The target was trafficking protein particle complex subunit 2-like protein from Sarcoptiformes, possibly a single domain of it: MSVEALVIVNRDNVPLLVKSRRPQSDATTISALFHLHSCLDIICEKQTNRDPFIGLLTQSESHKIYGFCSTTNTKILFMVSPQAIRDNEARLILKTVHNAYVDVTAGHPFYHDSQQIKSTFGFSNRRNIC

The starting design was an 82-residue minibinder: SYFEFRLLLKIYEDMREEGIRFPELYRDMFESLSEMAREVRDPELRRGIFELYFSVFRTLLEIDPERREEYIEAARRFVREN

This is the structural model for those sequences.
Amino acid sequence: MSVEALVIVNRDNVPLLVKSRRPQSDATTISALFHLHSCLDIICEKQTNRDPFIGLLTQSESHKIYGFCSTTNTKILFMVSPQAIRDNEARLILKTVHNAYVDVTAGHPFYHDSQQIKSTFGFSNRRNIC
Amino acid sequence: SYFEFRLLLKIYEDMREEGIRFPELYRDMFESLSEMAREVRDPELRRGIFELYFSVFRTLLEIDPERREEYIEAARRFVREN
Repeated sequence: MSVEALVIVNRDNVPLLVKSRRPQSDATTISALFHLHSCLDIICEKQTNRDPFIGLLTQSESHKIYGFCSTTNTKILFMVSPQAIRDNEARLILKTVHNAYVDVTAGHPFYHDSQQIKSTFGFSNRRNIC
Repeated sequence: SYFEFRLLLKIYEDMREEGIRFPELYRDMFESLSEMAREVRDPELRRGIFELYFSVFRTLLEIDPERREEYIEAARRFVREN
């Protein structure tokens, strides 16, 4: 089991945090980030503002990706090994991560590595995707 | 970085408060904190990283005693290298 990646983006889909478990697994990280657009499209399609946990977005032999979308359109992508956790566990983890993110950023949104992330991973300026 | 540390600290605290006992999450924090300790130079931030590292260490010993020796060896390496 392992948490393979965690990605947090703002309402304009600008990356606020990109963490992967191992830098040596560049292919896994790169693959996750290239799939990011399709995962964000799924989040936007499924979000209801009643339940921020979107659930399982994609599954392959190597990973699962779970999605979360807050009422302020902050989005979280959570990539794990396929056997690692159940949907209920993913729900609790993503709620916890989101609450921690909100608490930490409530006055000082200091994580501004988004320009580097944006240019590195080819993010377009796709505001209002949701 | 400072933001990354603050986020890990808050996640850890909230996971403990919620009673989350998934050793794999705490192991990922354990590894992330070790990597941060090698990169961060600010003494105040390094102190916080070390404190959280050993809080996570104690949590791992509590919830995953089957891997106790693995965690102790990792902590010994962490102290030796930092």

The site ran along a target helix from Glu89 to Thr105 and took in nearby strands and loops. The binder's first helix laid Phe3, Leu7 and Lys10 against the stretch around the target's Ala100, Tyr101 and Val104, while a loop and the second helix reached the target's Ile93 and N-terminus. Every structure described here, and every gain, loss or tie in binding, was computed rather than measured.

The first step was Lys10Val, and this variant was predicted to bind less strongly than the starting design. Lys10 had rested against the target's Ala100, Asp103 and Val104 and formed a salt bridge with Asp103. Valine has neither the reach nor the charge for that double role, a plausible cause of the loss, although the variant could not be placed reliably on the target. Lys10 stayed.

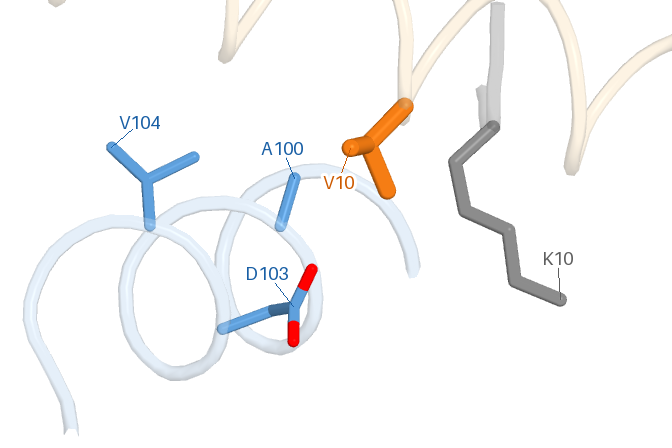
Lys10Val beside the target's Ala100, Asp103 and Val104, with the old side chain in gray, the new one in orange and target residues in blue. These views use one predicted model apiece and draw its polar contacts as dashes; the discussion ignores those that don't recur across predictions.

When Arg6Pro and Leu7Asp went into the binder together, predicted affinity fell sharply. Arg6 had touched the target's Val104, and Leu7 its Ala100 and Tyr101, but the variant's pose was too uncertain to read. Proline tends to disrupt a helix and aspartate is costly to bury against a nonpolar surface, so either could have been responsible. Both were dropped.

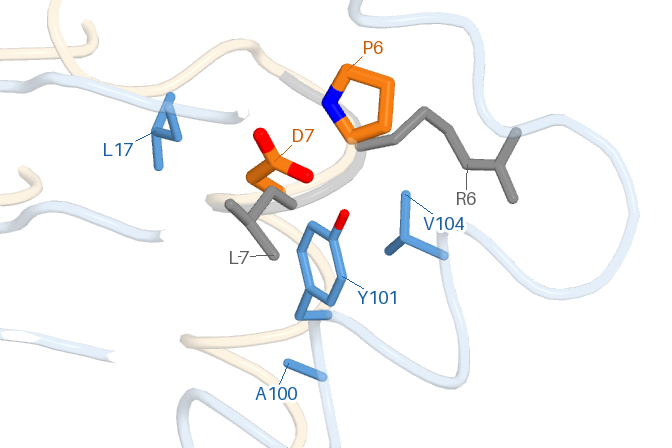
Arg6Pro and Leu7Asp laid onto the earlier pose, near the target's Leu17, Ala100, Tyr101 and Val104.

Modelled binding after Glu24Phe was much stronger. In the second helix, Glu24 had reached only the target's Met1, whereas the phenyl ring also met Ser2, Val3, Ala84 and Ile85. A large nonpolar side chain presumably suited this mostly hydrophobic patch better than a carboxylate. The target's Lys19 also changed partners, giving up its salt bridge with the binder's Glu4 for one with Asp28 and a hydrogen bond with Ser32. This variant became the working design.

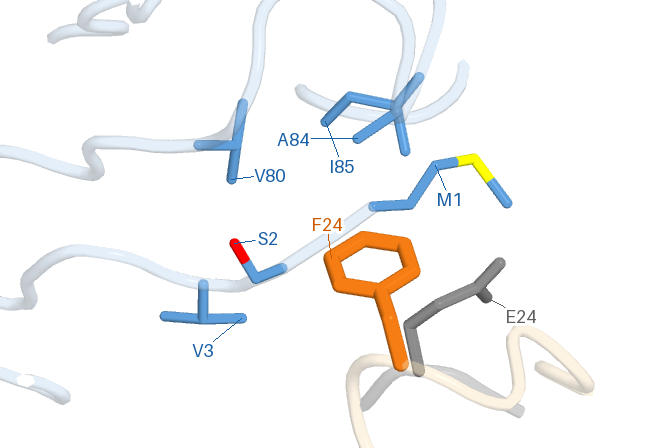
Glu24Phe among the target's Met1, Ser2, Val3, Val80, Ala84 and Ile85.

Benchmarked against that working design, Arg6Ile ranked lower for predicted binding. Isoleucine kept the contact with the target's Val104 and added Ile117 and Phe121, but the binder's Asp28 lost its salt bridge to the target's Lys19. The extra nonpolar contact may not have paid for that change across the interface, and Arg6 was retained.

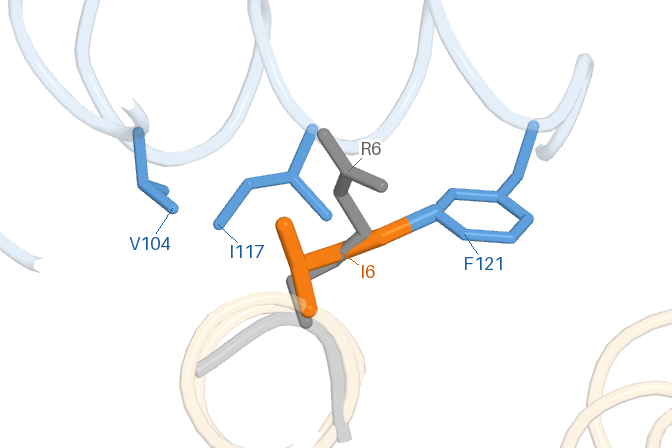
Arg6Ile with the target's Val104, Ile117 and Phe121, the old binder laid onto the new pose.

The Leu7Glu variant was expected to bind less strongly than the working design. The binder adopted a different pose, in which Glu7 lay against the target's Val104 instead of Ala100 and Tyr101. A charged group was likely unwelcome on the surface that leucine had covered, and the substitution was discarded.

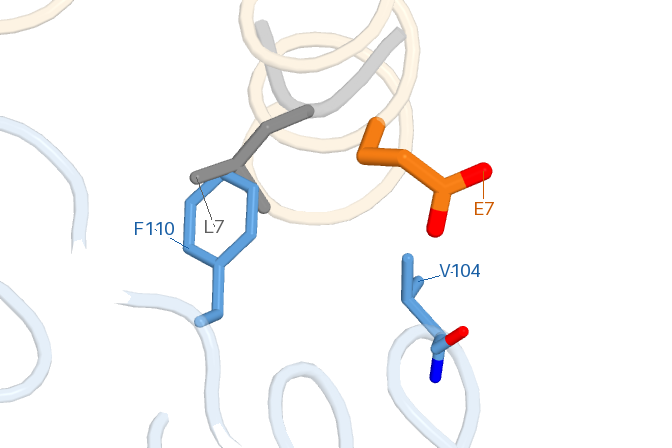
Leu7Glu near the target's Val104 and Phe110, the old binder laid onto the new pose.

With Leu7Val in the binder, computed affinity dropped steeply. Valine also gave up the target's Ala100 and Tyr101 for Val104, and the binder's Phe3 picked up a contact with the target's Asp113. Being nonpolar was evidently not enough here: valine is shorter than leucine and less comfortable in a helix, so reach and shape probably mattered too. Leu7 remained.

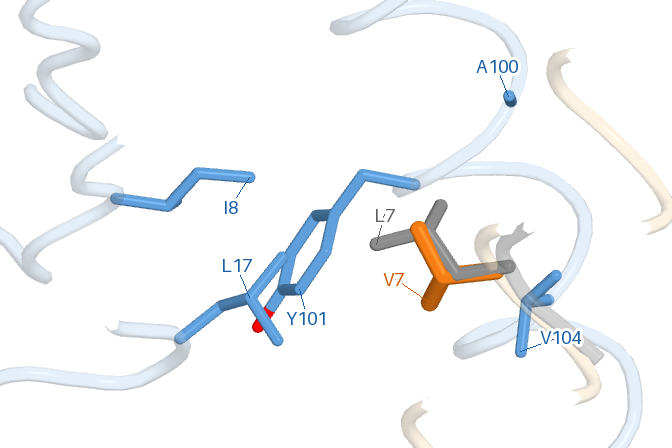
Leu7Val with the target's Ile8, Leu17, Ala100, Tyr101 and Val104.

Binding after the paired substitutions Glu17Arg and Phe22Leu was predicted to be stronger. Binder position 17 had no persistent target contact as either residue. In the loop, Leu22 still met the target's Glu89 but lacked the phenylalanine's contact with Ile93. These contacts did not explain the gain, and the step could not divide the credit. Both substitutions entered the working design.

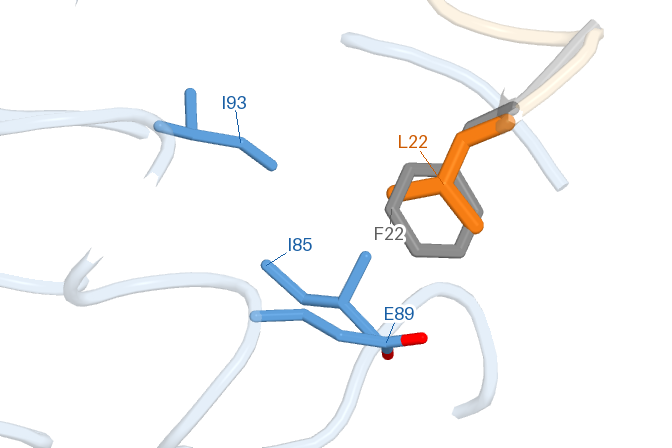
Phe22Leu beside the target's Ile85, Glu89 and Ile93.

Set against the updated working design, Phe24Ile with Asp28Val ranked about equally for modelled binding. The pose shifted. Ile24 kept the target's Ala84 and Ile85 but traded its first three residues for its Glu4, Phe78 and Val80. Val28 lay against the target's Glu4, Lys19 and Ser20, without the salt bridge, while the binder's Leu25 left the target's Ile93 and its first helix gained contact with the target's Leu17. The new packing seemed to balance what was lost, and the working design was left unchanged.

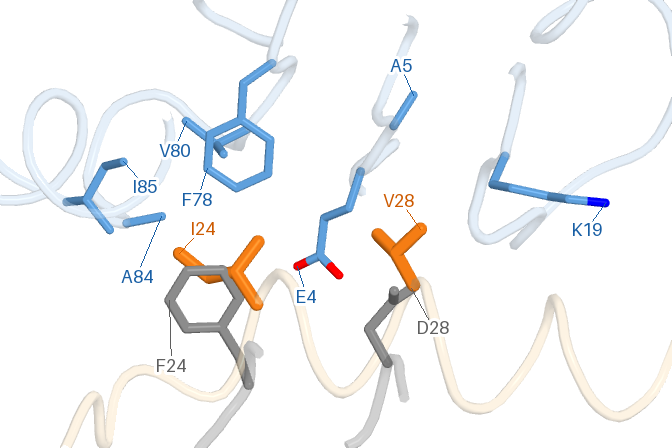
Phe24Ile and Asp28Val with the target's Glu4, Lys19, Phe78, Val80, Ala84 and Ile85.

The variant carrying Arg27Ala and Asp28Pro was predicted to bind more weakly. Arg27 had only grazed the target's Met1, but Asp28 had touched Val3 and paired with Lys19, and neither replacement held a lasting contact. The binder's Ser32 also lost its hydrogen bond to that lysine. Unlike valine in the previous step, proline offered no packing in return and may have distorted the helix, though the alanine could have contributed. Neither was kept.

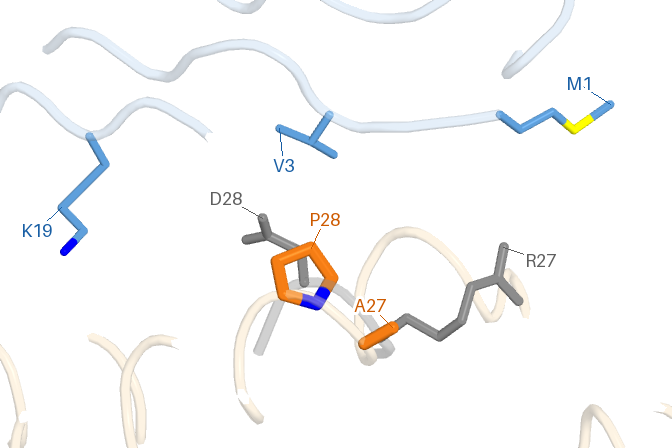
Arg27Ala and Asp28Pro near the target's Met1, Val3 and Lys19.

When Glu18Lys was introduced, predicted affinity rose. Glu18 had brushed the target's Leu92 and Thr96, and the lysine brushed only Thr96, so direct contact explained little. The clearer changes lay earlier in the helix: the binder's Glu4 and Leu7 settled against the target's Leu17, and Glu4 hydrogen-bonded to the backbone of the target's Val18. Leu7 left the target's Ala100, and Ser32 again lost its hydrogen bond. Reversing the charge may have favored this seating on a target helix that carries the acidic Glu89 and Asp103. Lys18 joined the working design.

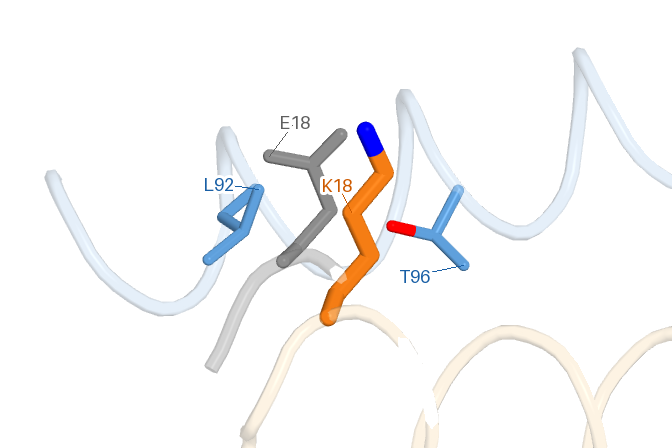
Glu18Lys beside the target's Leu92 and Thr96.

Computed binding after Glu4Asp and Arg6Glu was weaker. Asp4 formed a salt bridge with the target's Lys19 but lacked the glutamate's contact with Leu17 and its bond to the Val18 backbone. Binder position 6 stayed at the fringe, near the target's Val104 and His108, while Leu7 and Leu8 both came off the target's Leu17. The shorter acid may have been unable to hold the helix against that strand, although the charge reversal was a possible cause too. The pair was set aside.

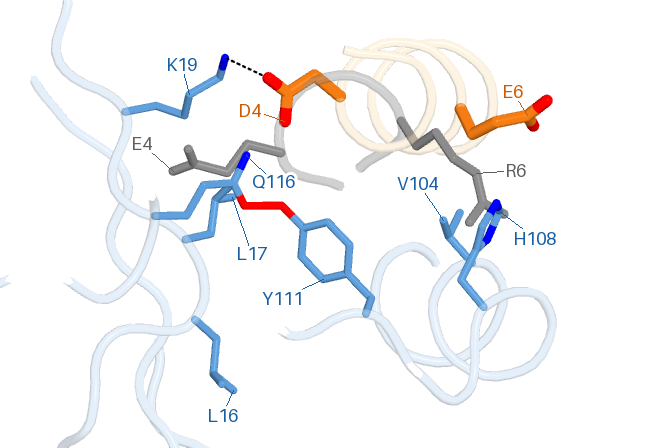
Glu4Asp and Arg6Glu with the target's Leu17, Lys19, Val104 and His108.

Compared with the working design, Leu7Phe with Phe24Leu ranked far lower for predicted binding. Phe7 reached the target's Leu6, Val97 and Ala100 as well as Leu17 and Tyr101, but the binder's Glu4 and Leu8 lost their hold on that strand. Leu24 retained only the target's Val3 and Ile85. Too much bulk at one position and too little at the other was a reasonable reading, though the effects were not separated. Neither was adopted.

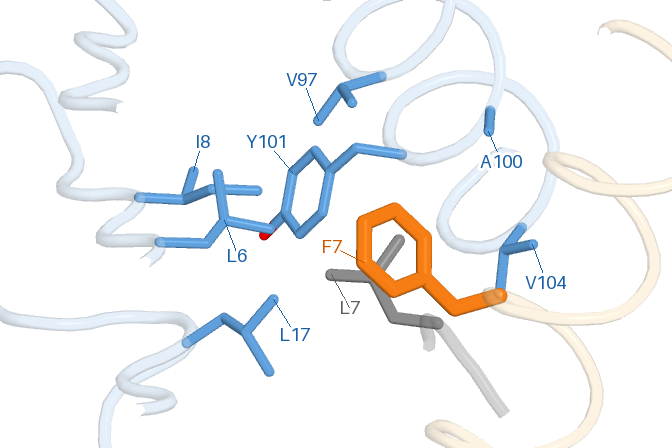
Leu7Phe among the target's Leu6, Leu17, Val97, Ala100, Tyr101 and Val104.

The variant with Glu4Asp and Lys10His was expected to bind much less strongly. His10 still touched the target's Ala100, Asp103 and Val104, but the salt bridge was gone, in keeping with a shorter, mostly uncharged side chain. The pose shifted, leaving Asp4 near the like charge of the target's Asp113 and taking the binder's Leu7 and Leu8 off the target's Leu17. Both substitutions plausibly hurt, and the working design stood.

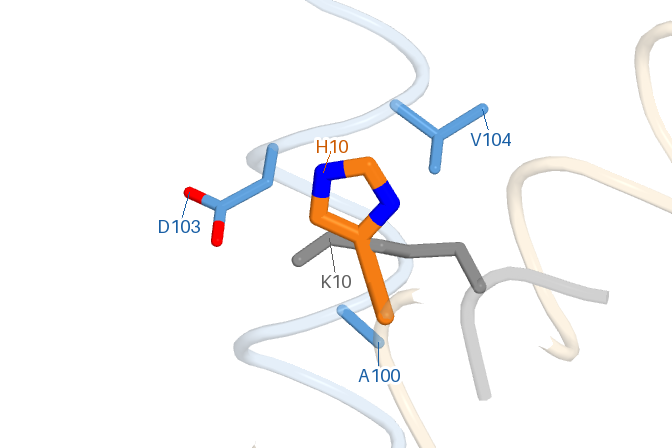
Lys10His beside the target's Ala100, Asp103 and Val104.

When Leu22Ile and Phe24Val were put in, modelled affinity fell a long way. Ile22 met the target's Glu89 just as leucine had, but Val24 touched only Ser2, leaving the rest of the phenylalanine's patch. The pose moved, and the binder's Glu4 and Leu7 lost the target's Leu17. The contacts pointed to valine being too small, without clearing the isoleucine. Both were rejected.

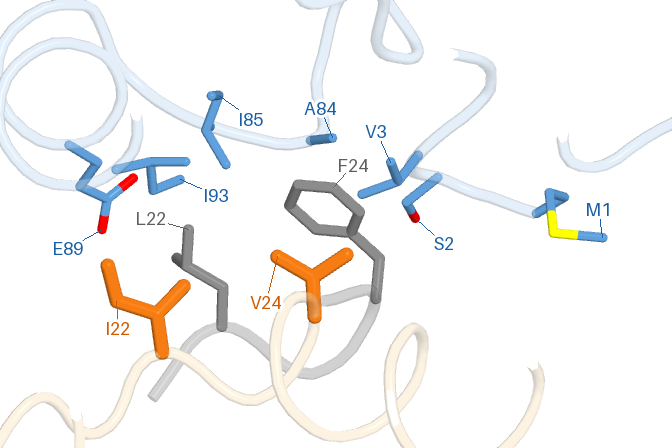
Leu22Ile and Phe24Val with the target's Met1, Ser2, Val3, Ala84, Ile85 and Glu89.

Binding after Phe3Ser and Glu4Asp was predicted to be far weaker. Phe3 had nestled among the target's Leu16, Tyr101, Val104, Thr105 and Tyr111, whereas the small, polar serine found no stable partner. Asp4 ended up against the target's Phe110, away from the strand. Losing the aromatic anchor was a likely cause, though Asp4 may have shared the blame, and neither was carried forward.

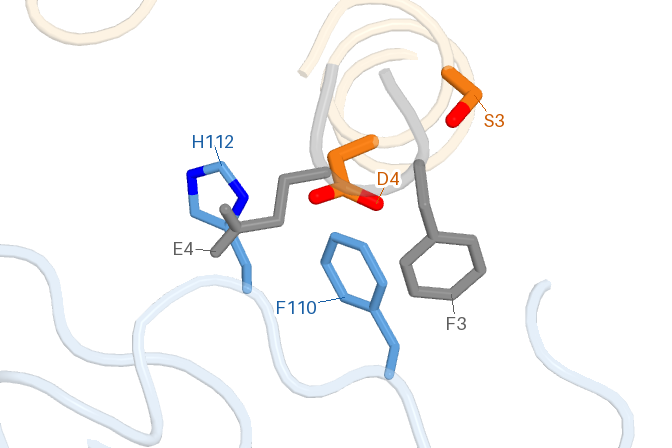
Phe3Ser and Glu4Asp near the target's Phe110 and His112, the old binder laid onto the new pose.

Next to the working design, Glu4Met with Ser32Trp ranked lower for computed binding. Met4 lay against the target's Leu17 and Lys19, and Trp32 covered Val3 and Lys19, where serine had made only glancing contact with the lysine. However, methionine could not make the hydrogen bond to the target's Val18 backbone, and the binder's Leu7 and Leu8 slipped off the target's Leu17. Added nonpolar bulk apparently did not compensate, so Glu4 and Ser32 stayed.

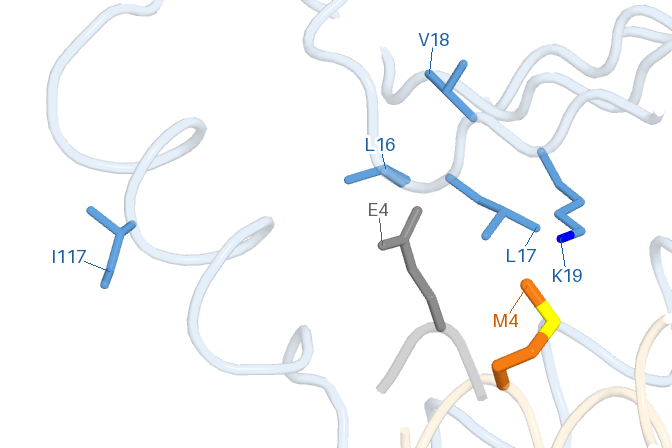
Glu4Met with the target's Leu16, Leu17, Val18, Lys19 and Ile117.

The Phe3Tyr variant was predicted to bind far less strongly. Although it differed by only a hydroxyl group, the tyrosine left the phenylalanine's cluster of partners and rested on the target's Phe110. The binder's Glu4 and Leu7 also lost the target's Leu17. This suggested a snug pocket with no room or hydrogen-bond partner for the hydroxyl, and Phe3 was kept.

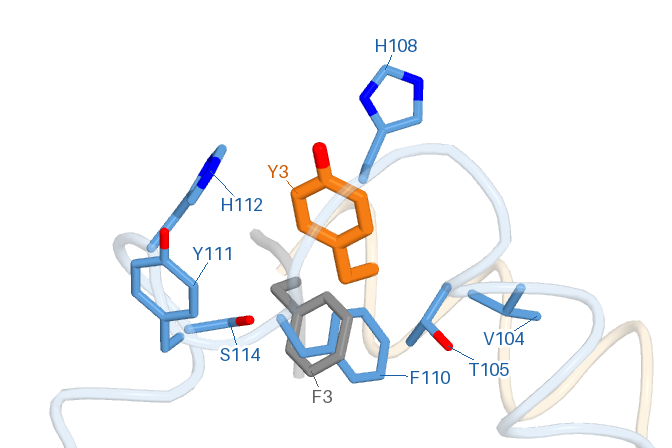
Phe3Tyr near the target's Val104, Thr105, His108, Phe110 and Tyr111.

When Arg17Glu restored the binder's original residue, predicted affinity fell. Neither side chain engaged the target consistently, yet the binder's Glu4 lost its hydrogen bond to the target's Val18, and Leu8 lost the target's Leu17. This single reversal suggested that arginine had contributed to the earlier gain alongside Phe22Leu, perhaps through long-range electrostatics or an effect on the binder's own helix. Arg17 stayed.

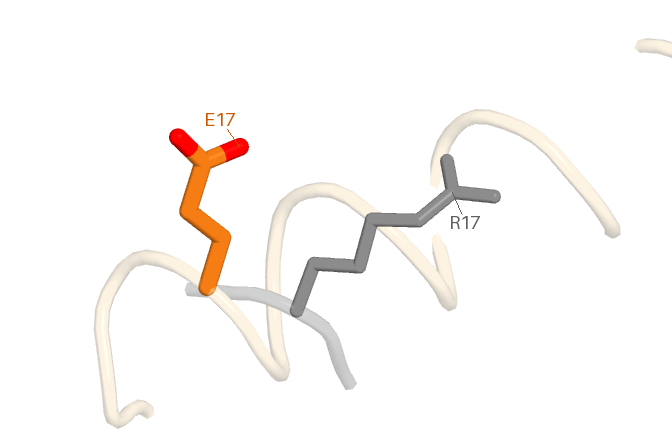
Arg17Glu, with no target residue close enough to be drawn.

Modelled binding after Leu25Met was much weaker. Both side chains touched the target's Ile93, so that contact alone did not account for the drop. Farther away, the binder's Glu4 and Leu7 left the target's Leu17, and the bond to its Val18 backbone disappeared. Branched leucine may have positioned the binder's helices better than flexible methionine could, and it was retained.

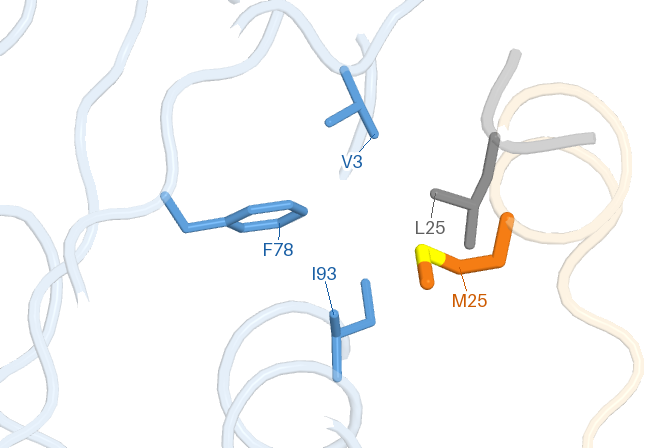
Leu25Met with the target's Val3, Phe78 and Ile93.

The best design overall carried Glu17Arg, Glu18Lys, Phe22Leu and Glu24Phe. It ranked far above the start for predicted binding, with a confidently modelled interface, and had this sequence: SYFEFRLLLKIYEDMRRKGIRLPFLYRDMFESLSEMAREVRDPELRRGIFELYFSVFRTLLEIDPERREEYIEAARRFVREN

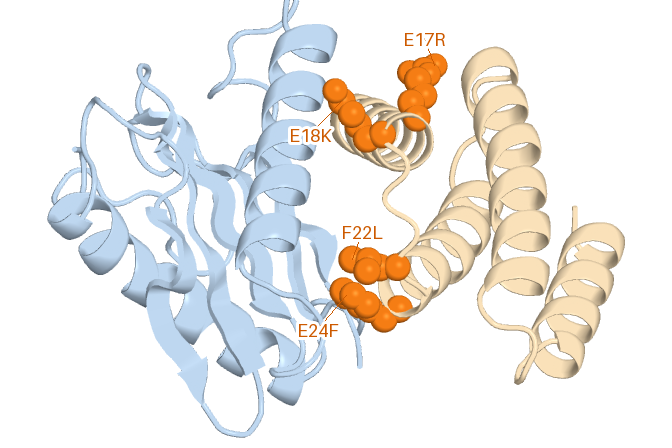
The whole final complex, with the target in pale blue, the binder in pale orange and the side chains that differ from the start as orange spheres.

The predictions favored a binder with an aromatic anchor at each end of the site: Phe3 in the pocket around the target's Tyr101, Val104 and Tyr111, and Phe24 across its N-terminus, Ala84 and Ile85. Between them they favored leucine at binder position 7, against the target's Leu17, Tyr101 and Val104, and at position 25, against Ile93. The binder's Leu8, Ile11, Ile20 and Leu22 completed the nonpolar face, though only position 22 was varied, and never alone.

Around that face, the models favored Lys10 paired with the target's Asp103, Glu4 reaching the target's Val18 backbone, and basic rather than acidic residues at binder positions 17 and 18. Asp28 paired with the target's Lys19, but valine there with isoleucine at 24 did about as well. The predictions argued against tyrosine at position 3, a charged or shorter residue at 7 and methionine at 25. From combined substitutions only, they also cautioned against helical prolines, aspartate at 4 and a small side chain at 3 or 24. Extra contacts at one position were no guarantee of predicted gain, especially when the first helix lost its seat on the target's Leu17.